The target is a DUF1934 family protein from Mycoplasma nasistruthionis.

Target sequence: MNNKIKFKSVFTTLHDNKQQIIQFDAPLTIEEYPEEGFKQLIFNEPKLNQKNIIELYDNKAIFYTDNTTVELLQEGFGDVTINLTVPNNPNPIVMNWFTKVQEFTVSSNYLNFKYQMYSDKDTEAHTEFDLQIEIYQTEAN

Starting nanobody, numbered sequentially along the chain: QVQLVESGGGLVQVGGSLRLSCVVSGSGVVIPLIGWYRQAPGKRREMVADITYNGRANYAGSVKGRFTISRDNAKKTSYLQMNNVKPEDTGVYYCRLRTIGGYWGQGTQVTVSS

All structures here are modelled, and every effect on binding is a prediction from scoring those models, with nothing measured.

## D50W and R98D

What happens when the nanobody takes D50W and R98D? Its D50 only grazes target K60, while R98 forms a salt bridge with target E55, hydrogen-bonds to Y57 and rests against Y64.

The variant scores far below the starting design, which remains the template. No reliable binding pose emerges. An aspartate could be repelled by target E55, though the bulky tryptophan may share the blame.

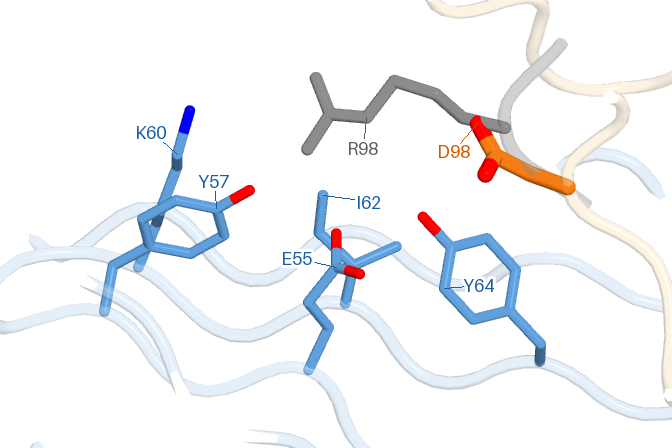
R98D beside target E55, Y57, K60 and Y64, with the old side chain gray, the new one orange and target residues blue. Each close-up shows one of several predicted models, with close polar atoms joined by dashes; some don't hold up in repeat predictions, and the text doesn't count them.

## N54Y, R56H and R96L

How do N54Y, R56H and R96L fare together? Binder N54 touches target N96, binder R56 pairs with target E71 and D79, and binder R96 lies against target F38 while pairing with E55.

The predicted loss is large, and the binder's placement becomes uncertain. Taking arginines away from acidic partners is a plausible cause, but no mutation is isolated.

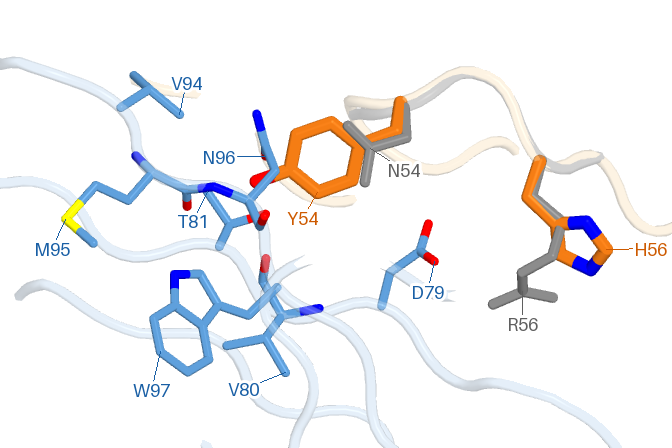
N54Y and R56H, laid onto the template's pose, near target D79, T81, V94 and N96.

## N54R and R98K

What about N54R with R98K? The asparagine contacts target N96, and the arginine engages target E55, Y57 and Y64 close to the like-charged K60.

This pair scores far above the template and replaces it. Binder R54 reaches target F98 as well as N96, although it nears the positive K121. Binder K98 stays by target Y64 and K60 but lets go of E55 and Y57, and binder D50 gains a salt bridge to target K60. The new contacts may outweigh the lost ones, though neither mutation can claim the credit alone.

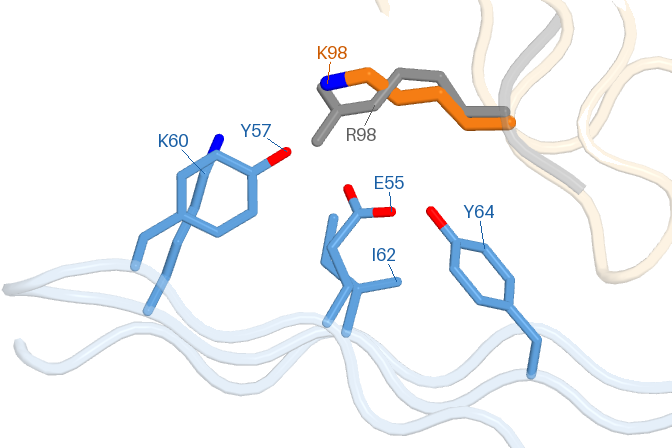
R98K among target E55, Y57, K60 and Y64.

## K98I

Binder K98 leans on target Y64 with its charge close to target K60. What does K98I do there?

It is inferior by the score. The isoleucine keeps the Y64 contact and removes the charge conflict, while binder Y53 picks up target T81 and binder I100 picks up target D66. These contacts do not explain the loss.

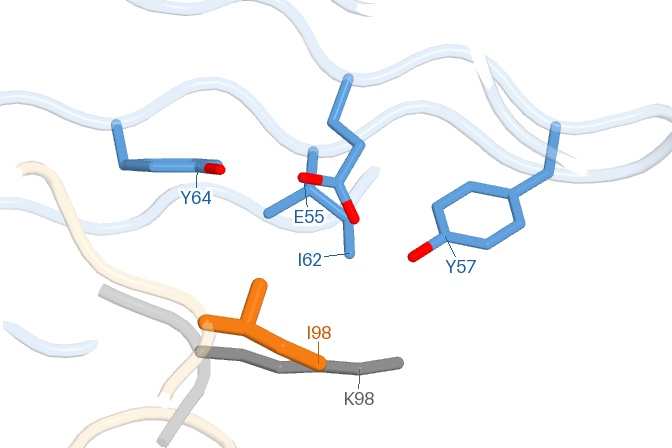
K98I next to target E55, Y57, I62 and Y64.

## G28S, V30S and Y53I

Binder G28 skims target P90 and P92, V30 sits against target N83 and V94, and Y53 also meets V94. Where do G28S, V30S and Y53I lead?

They are computed to be strongly unfavorable, leaving no dependable pose. Losing the valine and the aromatic ring may strip nonpolar cover from target V94, and replacing the glycine could matter too.

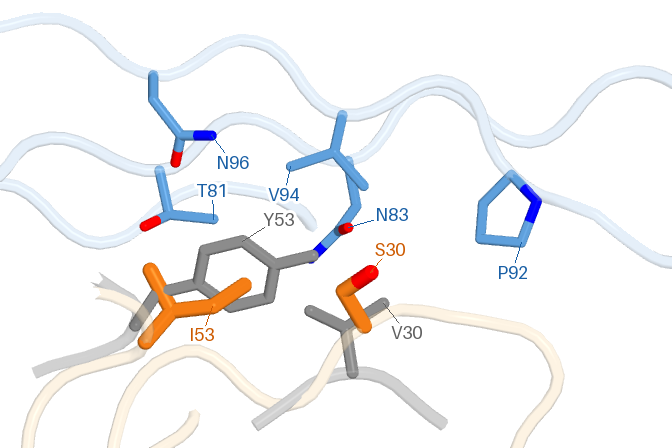
V30S and Y53I near target N83, P92, V94 and N96.

## I100D

What is the effect of I100D, given that the isoleucine nestles among target K51, I53, Y64 and T65?

The result is a large predicted loss. The aspartate forms a salt bridge with target K51 and a backbone hydrogen bond to E31, but also sits near E31's negative charge. The pose shifts, breaking the salt bridges from binder R45 and D50 to target E36 and K60. The new local pairing apparently comes at the expense of the wider interface.

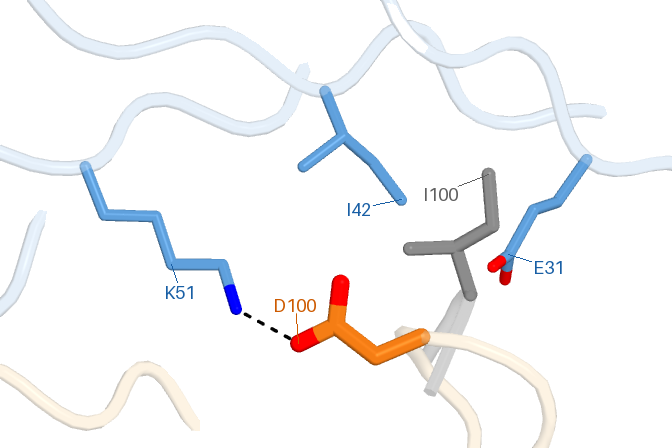
I100D with target E31, I42 and K51, the old binder laid onto the new pose.

## Y53D, R56S and I100F

How does the interface respond to Y53D, R56S and I100F? The tyrosine touches target V94, the arginine pairs with target E71 and D79, and the isoleucine contacts target K51, I53, Y64 and T65.

The variant falls far below the template in score, with no settled pose. Adding an acid while removing a base probably suits the acidic surface around target D79 poorly, though the phenylalanine's part is unknown.

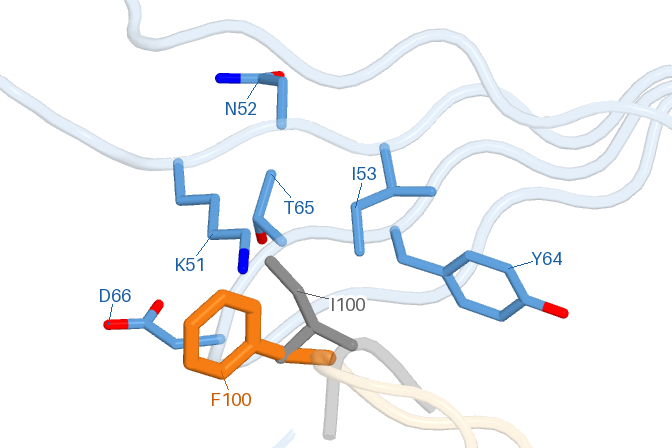
I100F beside target K51, I53, Y64 and T65.

## R96F, K98V and I100Y

What if CDR3, the third binding loop, receives R96F, K98V and I100Y? Binder R96 contacts target F38 and E55, K98 rests on target Y64, and I100 occupies the neighboring patch around target I53.

The combination is predicted to be severely damaging, and no convincing complex forms. Phenylalanine cannot replace the salt bridge to target E55, which is one possible reason among several.

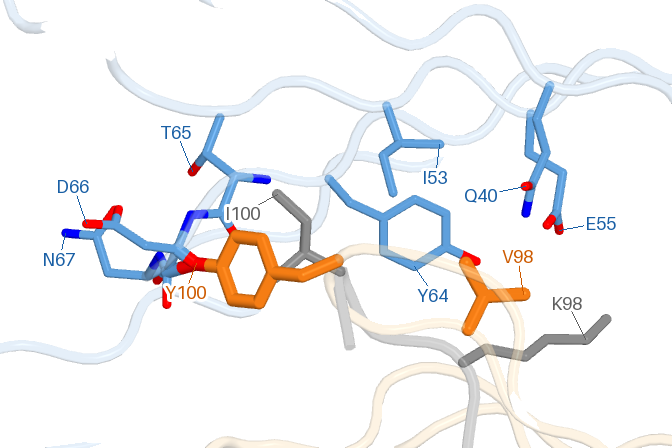
I100Y and K98V near target I53, E55, Y64 and D66.

## R54S

Binder R54 lies across target N96 and F98, near the positive K121. What comes of shortening it with R54S?

The mutation brings a predicted gain and joins the template. Serine keeps the F98 contact and hydrogen-bonds to target D79 through both backbone and side chain. Binder Y53 adds contacts with target T81 and N96, while binder R56 loses its bridge to D79. A small hydroxyl seems to let this loop sit closer while avoiding repulsion from K121.

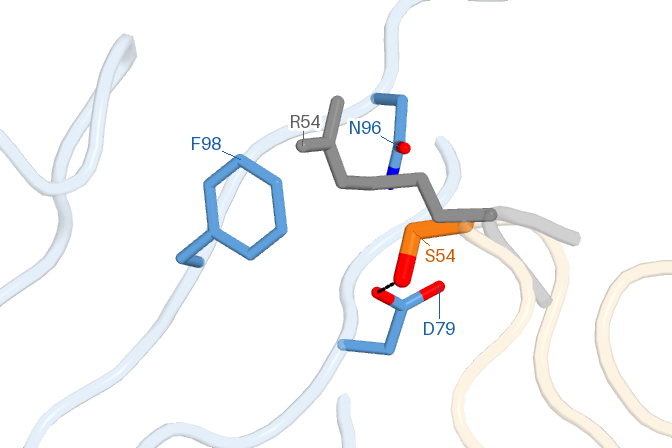
R54S with target D79, N96 and F98.

## G28N, P32N and T99N

How do G28N, P32N and T99N play out? Binder P32 presses against target T69 and T81, whereas G28 only brushes target P90 and P92, and T99 hardly reaches target Y64.

The variant scores below the template. Binder N28 makes a backbone hydrogen bond with target P90, N32 adds a hydrogen bond to target T81, and N99 stays peripheral. Binder K98 gains target E55 and Y57, but binder Y37, D50 and R96 lose target E36, K60 and F38, respectively. Those losses may outweigh the new bonds.

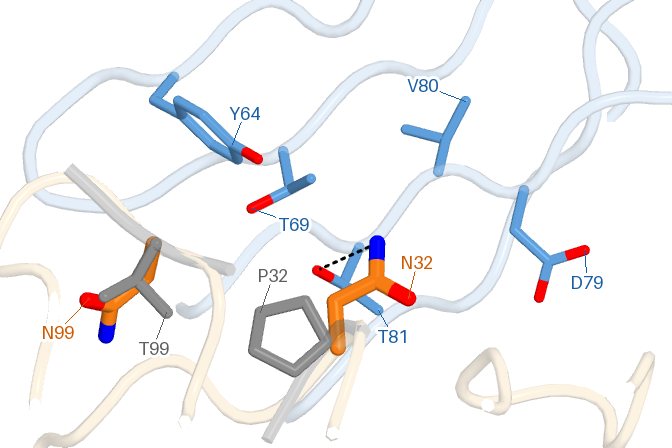
P32N and T99N near target Y64, T69 and T81.

## G28N, P32N and I100E

What if G28N and P32N come with I100E instead? The glycine lies at the edge of target P90 and P92, the proline on target T69 and T81, and the isoleucine against target K51, I53, Y64 and T65.

This set is far inferior to the template by the score. Neither asparagine hydrogen-bonds to the target, and the glutamate lies along target Y64, T65 and D66. The pose moves, separating binder V30 from target V94 and binder D50 from target K60, which may account for the drop.

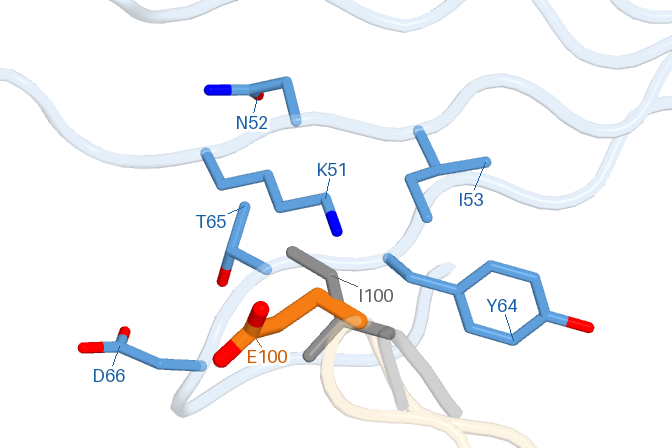
I100E among target K51, I53, Y64, T65 and D66.

## L33A and Y53E

Binder L33 makes glancing contact with target I62, while Y53 covers target T81, V94 and N96 and has a backbone hydrogen bond to D79. What follows from L33A and Y53E?

A large predicted loss follows, without a trustworthy pose. Glutamate gives up the ring's broad surface and brings negative charge near target D79, a likely cost that cannot be separated from the effect of alanine.

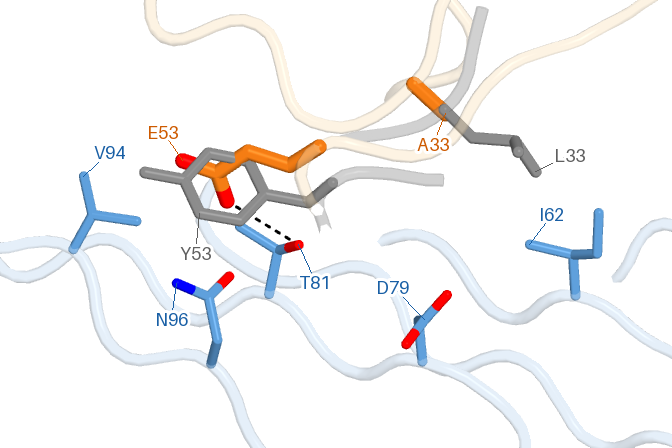
Y53E and L33A with target I62, D79, T81, V94 and N96.

## L33V, S54H and K98L

What do L33V, S54H and K98L change? The leucine just reaches target I62, the serine bonds to target D79 and touches F98, and the lysine rests on target Y64 near K60.

Together they are computed to be highly unfavorable, and the binder finds no clear position. Histidine may not fit the serine's bonding geometry, and leucine at 98 echoes the earlier loss with isoleucine.

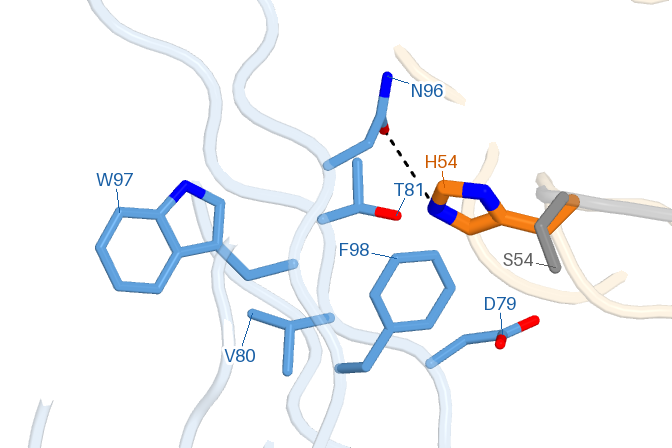
S54H near target D79, N96 and F98.

## D50L and I100D

How does D50L combine with I100D? Binder D50 pairs with target K60, and I100 still contacts target K51, I53, Y64 and T65.

The pair scores far below the template, with the pose unresolved. I100D was already costly alone in an earlier template, so this says little about the separate worth of the K60 salt bridge.

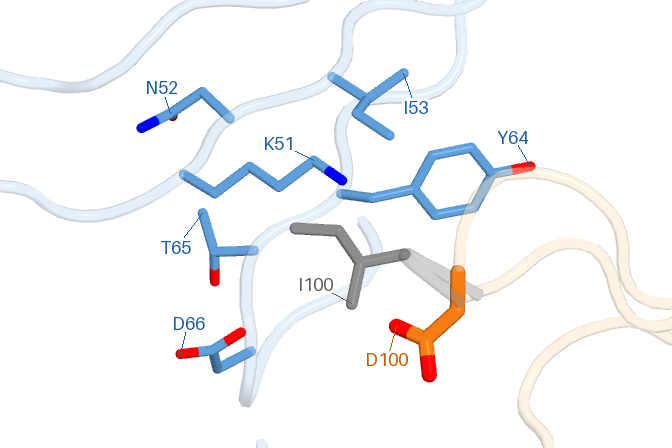
I100D, laid onto the template's pose, beside target K51, I53, Y64 and D66.

## P32N, T99N and I100E

And what of P32N, T99N and I100E together? The proline contacts target T69 and T81, the threonine grazes target Y64, and the isoleucine sits among target K51, I53, Y64 and T65.

This combination is predicted to be advantageous and becomes the template. Binder N32 hydrogen-bonds to target T69, T81 and N83, N99 remains marginal, and E100 touches target D66. Binder K98 and G101 gain backbone hydrogen bonds to target T69 and Q40, respectively, although binder S54 loses its backbone bond to target D79.

An amide plausibly suits the polar patch around target T81, yet each of these mutations has also appeared in a losing variant. Both of those carried G28N, which casts suspicion on that change without isolating it.

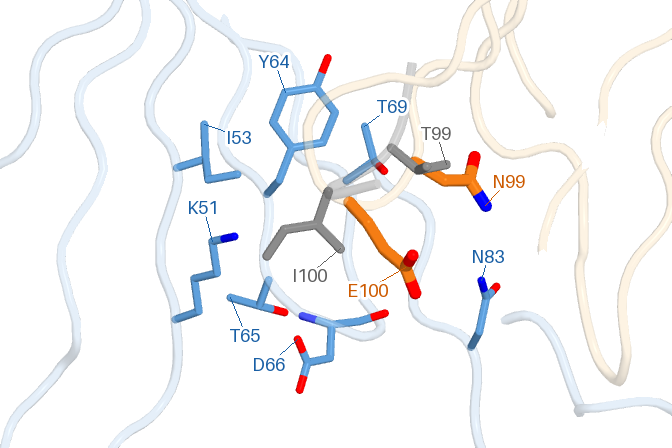
I100E and T99N near target Y64, D66, T69 and N83.

## G28D and K98D

What happens with G28D and K98D? The glycine lightly touches target P90 and P92, and the lysine, near target K60, contacts Y64 and has a backbone bond to T69.

The predicted loss is large, and no pose can be assigned with confidence. An acid at 98 might pair with target K60, but it also risks repulsion from target E55. Losing the glycine may contribute as well.

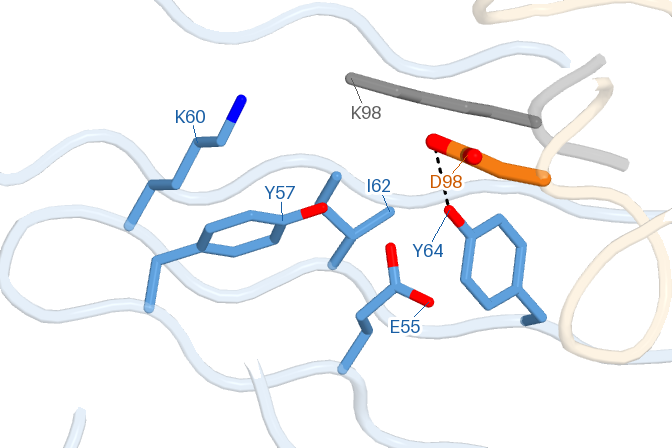
K98D among target E55, Y57, K60 and Y64.

## G28S

Binder G28 scarcely meets target P90 and P92. What does G28S do by itself?

It is predicted to be very damaging. The serine has no consistent target contact. Binder R56 regains its bridge to target D79, but binder V30 loses target P92, Y53 loses its backbone bond to D79, and S54 loses target F98. Glycine allows backbone shapes that other residues resist, so it may be positioning the loop for contacts elsewhere.

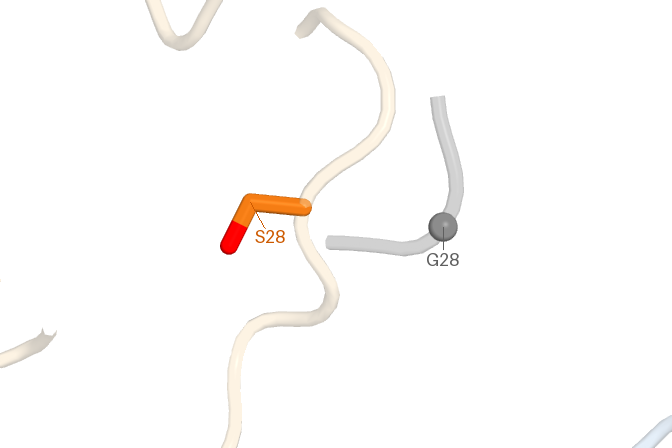
G28S, with the old binder laid onto the new pose and no target residue close enough to draw.

## L33R

Binder L33 now rests against target T69 and E71. How does L33R compare?

It scores below the template. The arginine forms a salt bridge with target E71 but approaches the positive K60. Binder D50 loses its bridge to K60, and binder Y53 its backbone bond to target D79. The added charge pair seems to disturb more than it supplies.

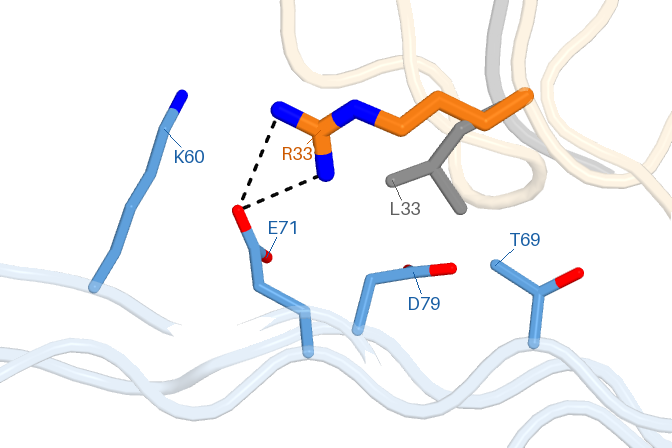
L33R beside target K60, T69, E71 and D79.

## What the predictions favor

The best design carries P32N, N54S, R98K, T99N and I100E. It scores far above the start, and its interface is modelled with confidence.

Final sequence: QVQLVESGGGLVQVGGSLRLSCVVSGSGVVINLIGWYRQAPGKRREMVADITYSGRANYAGSVKGRFTISRDNAKKTSYLQMNNVKPEDTGVYYCRLKNEGGYWGQGTQVTVSS

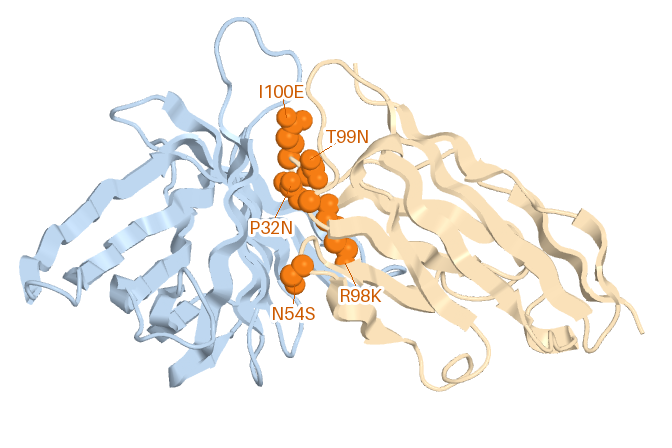
The final complex, with the target pale blue, the binder pale orange and side chains that differ from the start as orange spheres.

The predictions favor a binder that matches this target's charges site by site. Binder R45, R56 and R96 pair with target E36, E71 and E55, while binder D50 answers target K60. At binder position 98, beside target Y64, lysine scores above isoleucine, and the variants with aspartate fare badly.

On the target's strands, the preferred design combines compact hydrogen-bonding residues with nonpolar cover. Binder N32 meets target T69, T81 and N83, and binder S54 meets target D79. Binder V30 and the aromatic Y53 cover target V94, with leucine retained at 33. Several of these preferences rest on grouped mutations, and position 100 depends on context: isoleucine scores far above aspartate, while glutamate is part of a gain only alongside N32, N99 and an intact G28.

The changes to avoid, by these predictions, are removing the binder's arginines at 56 and 96, putting an acid at 53, placing arginine at 33 near target K60, and replacing binder G28, which appears important despite having almost no contact with the target.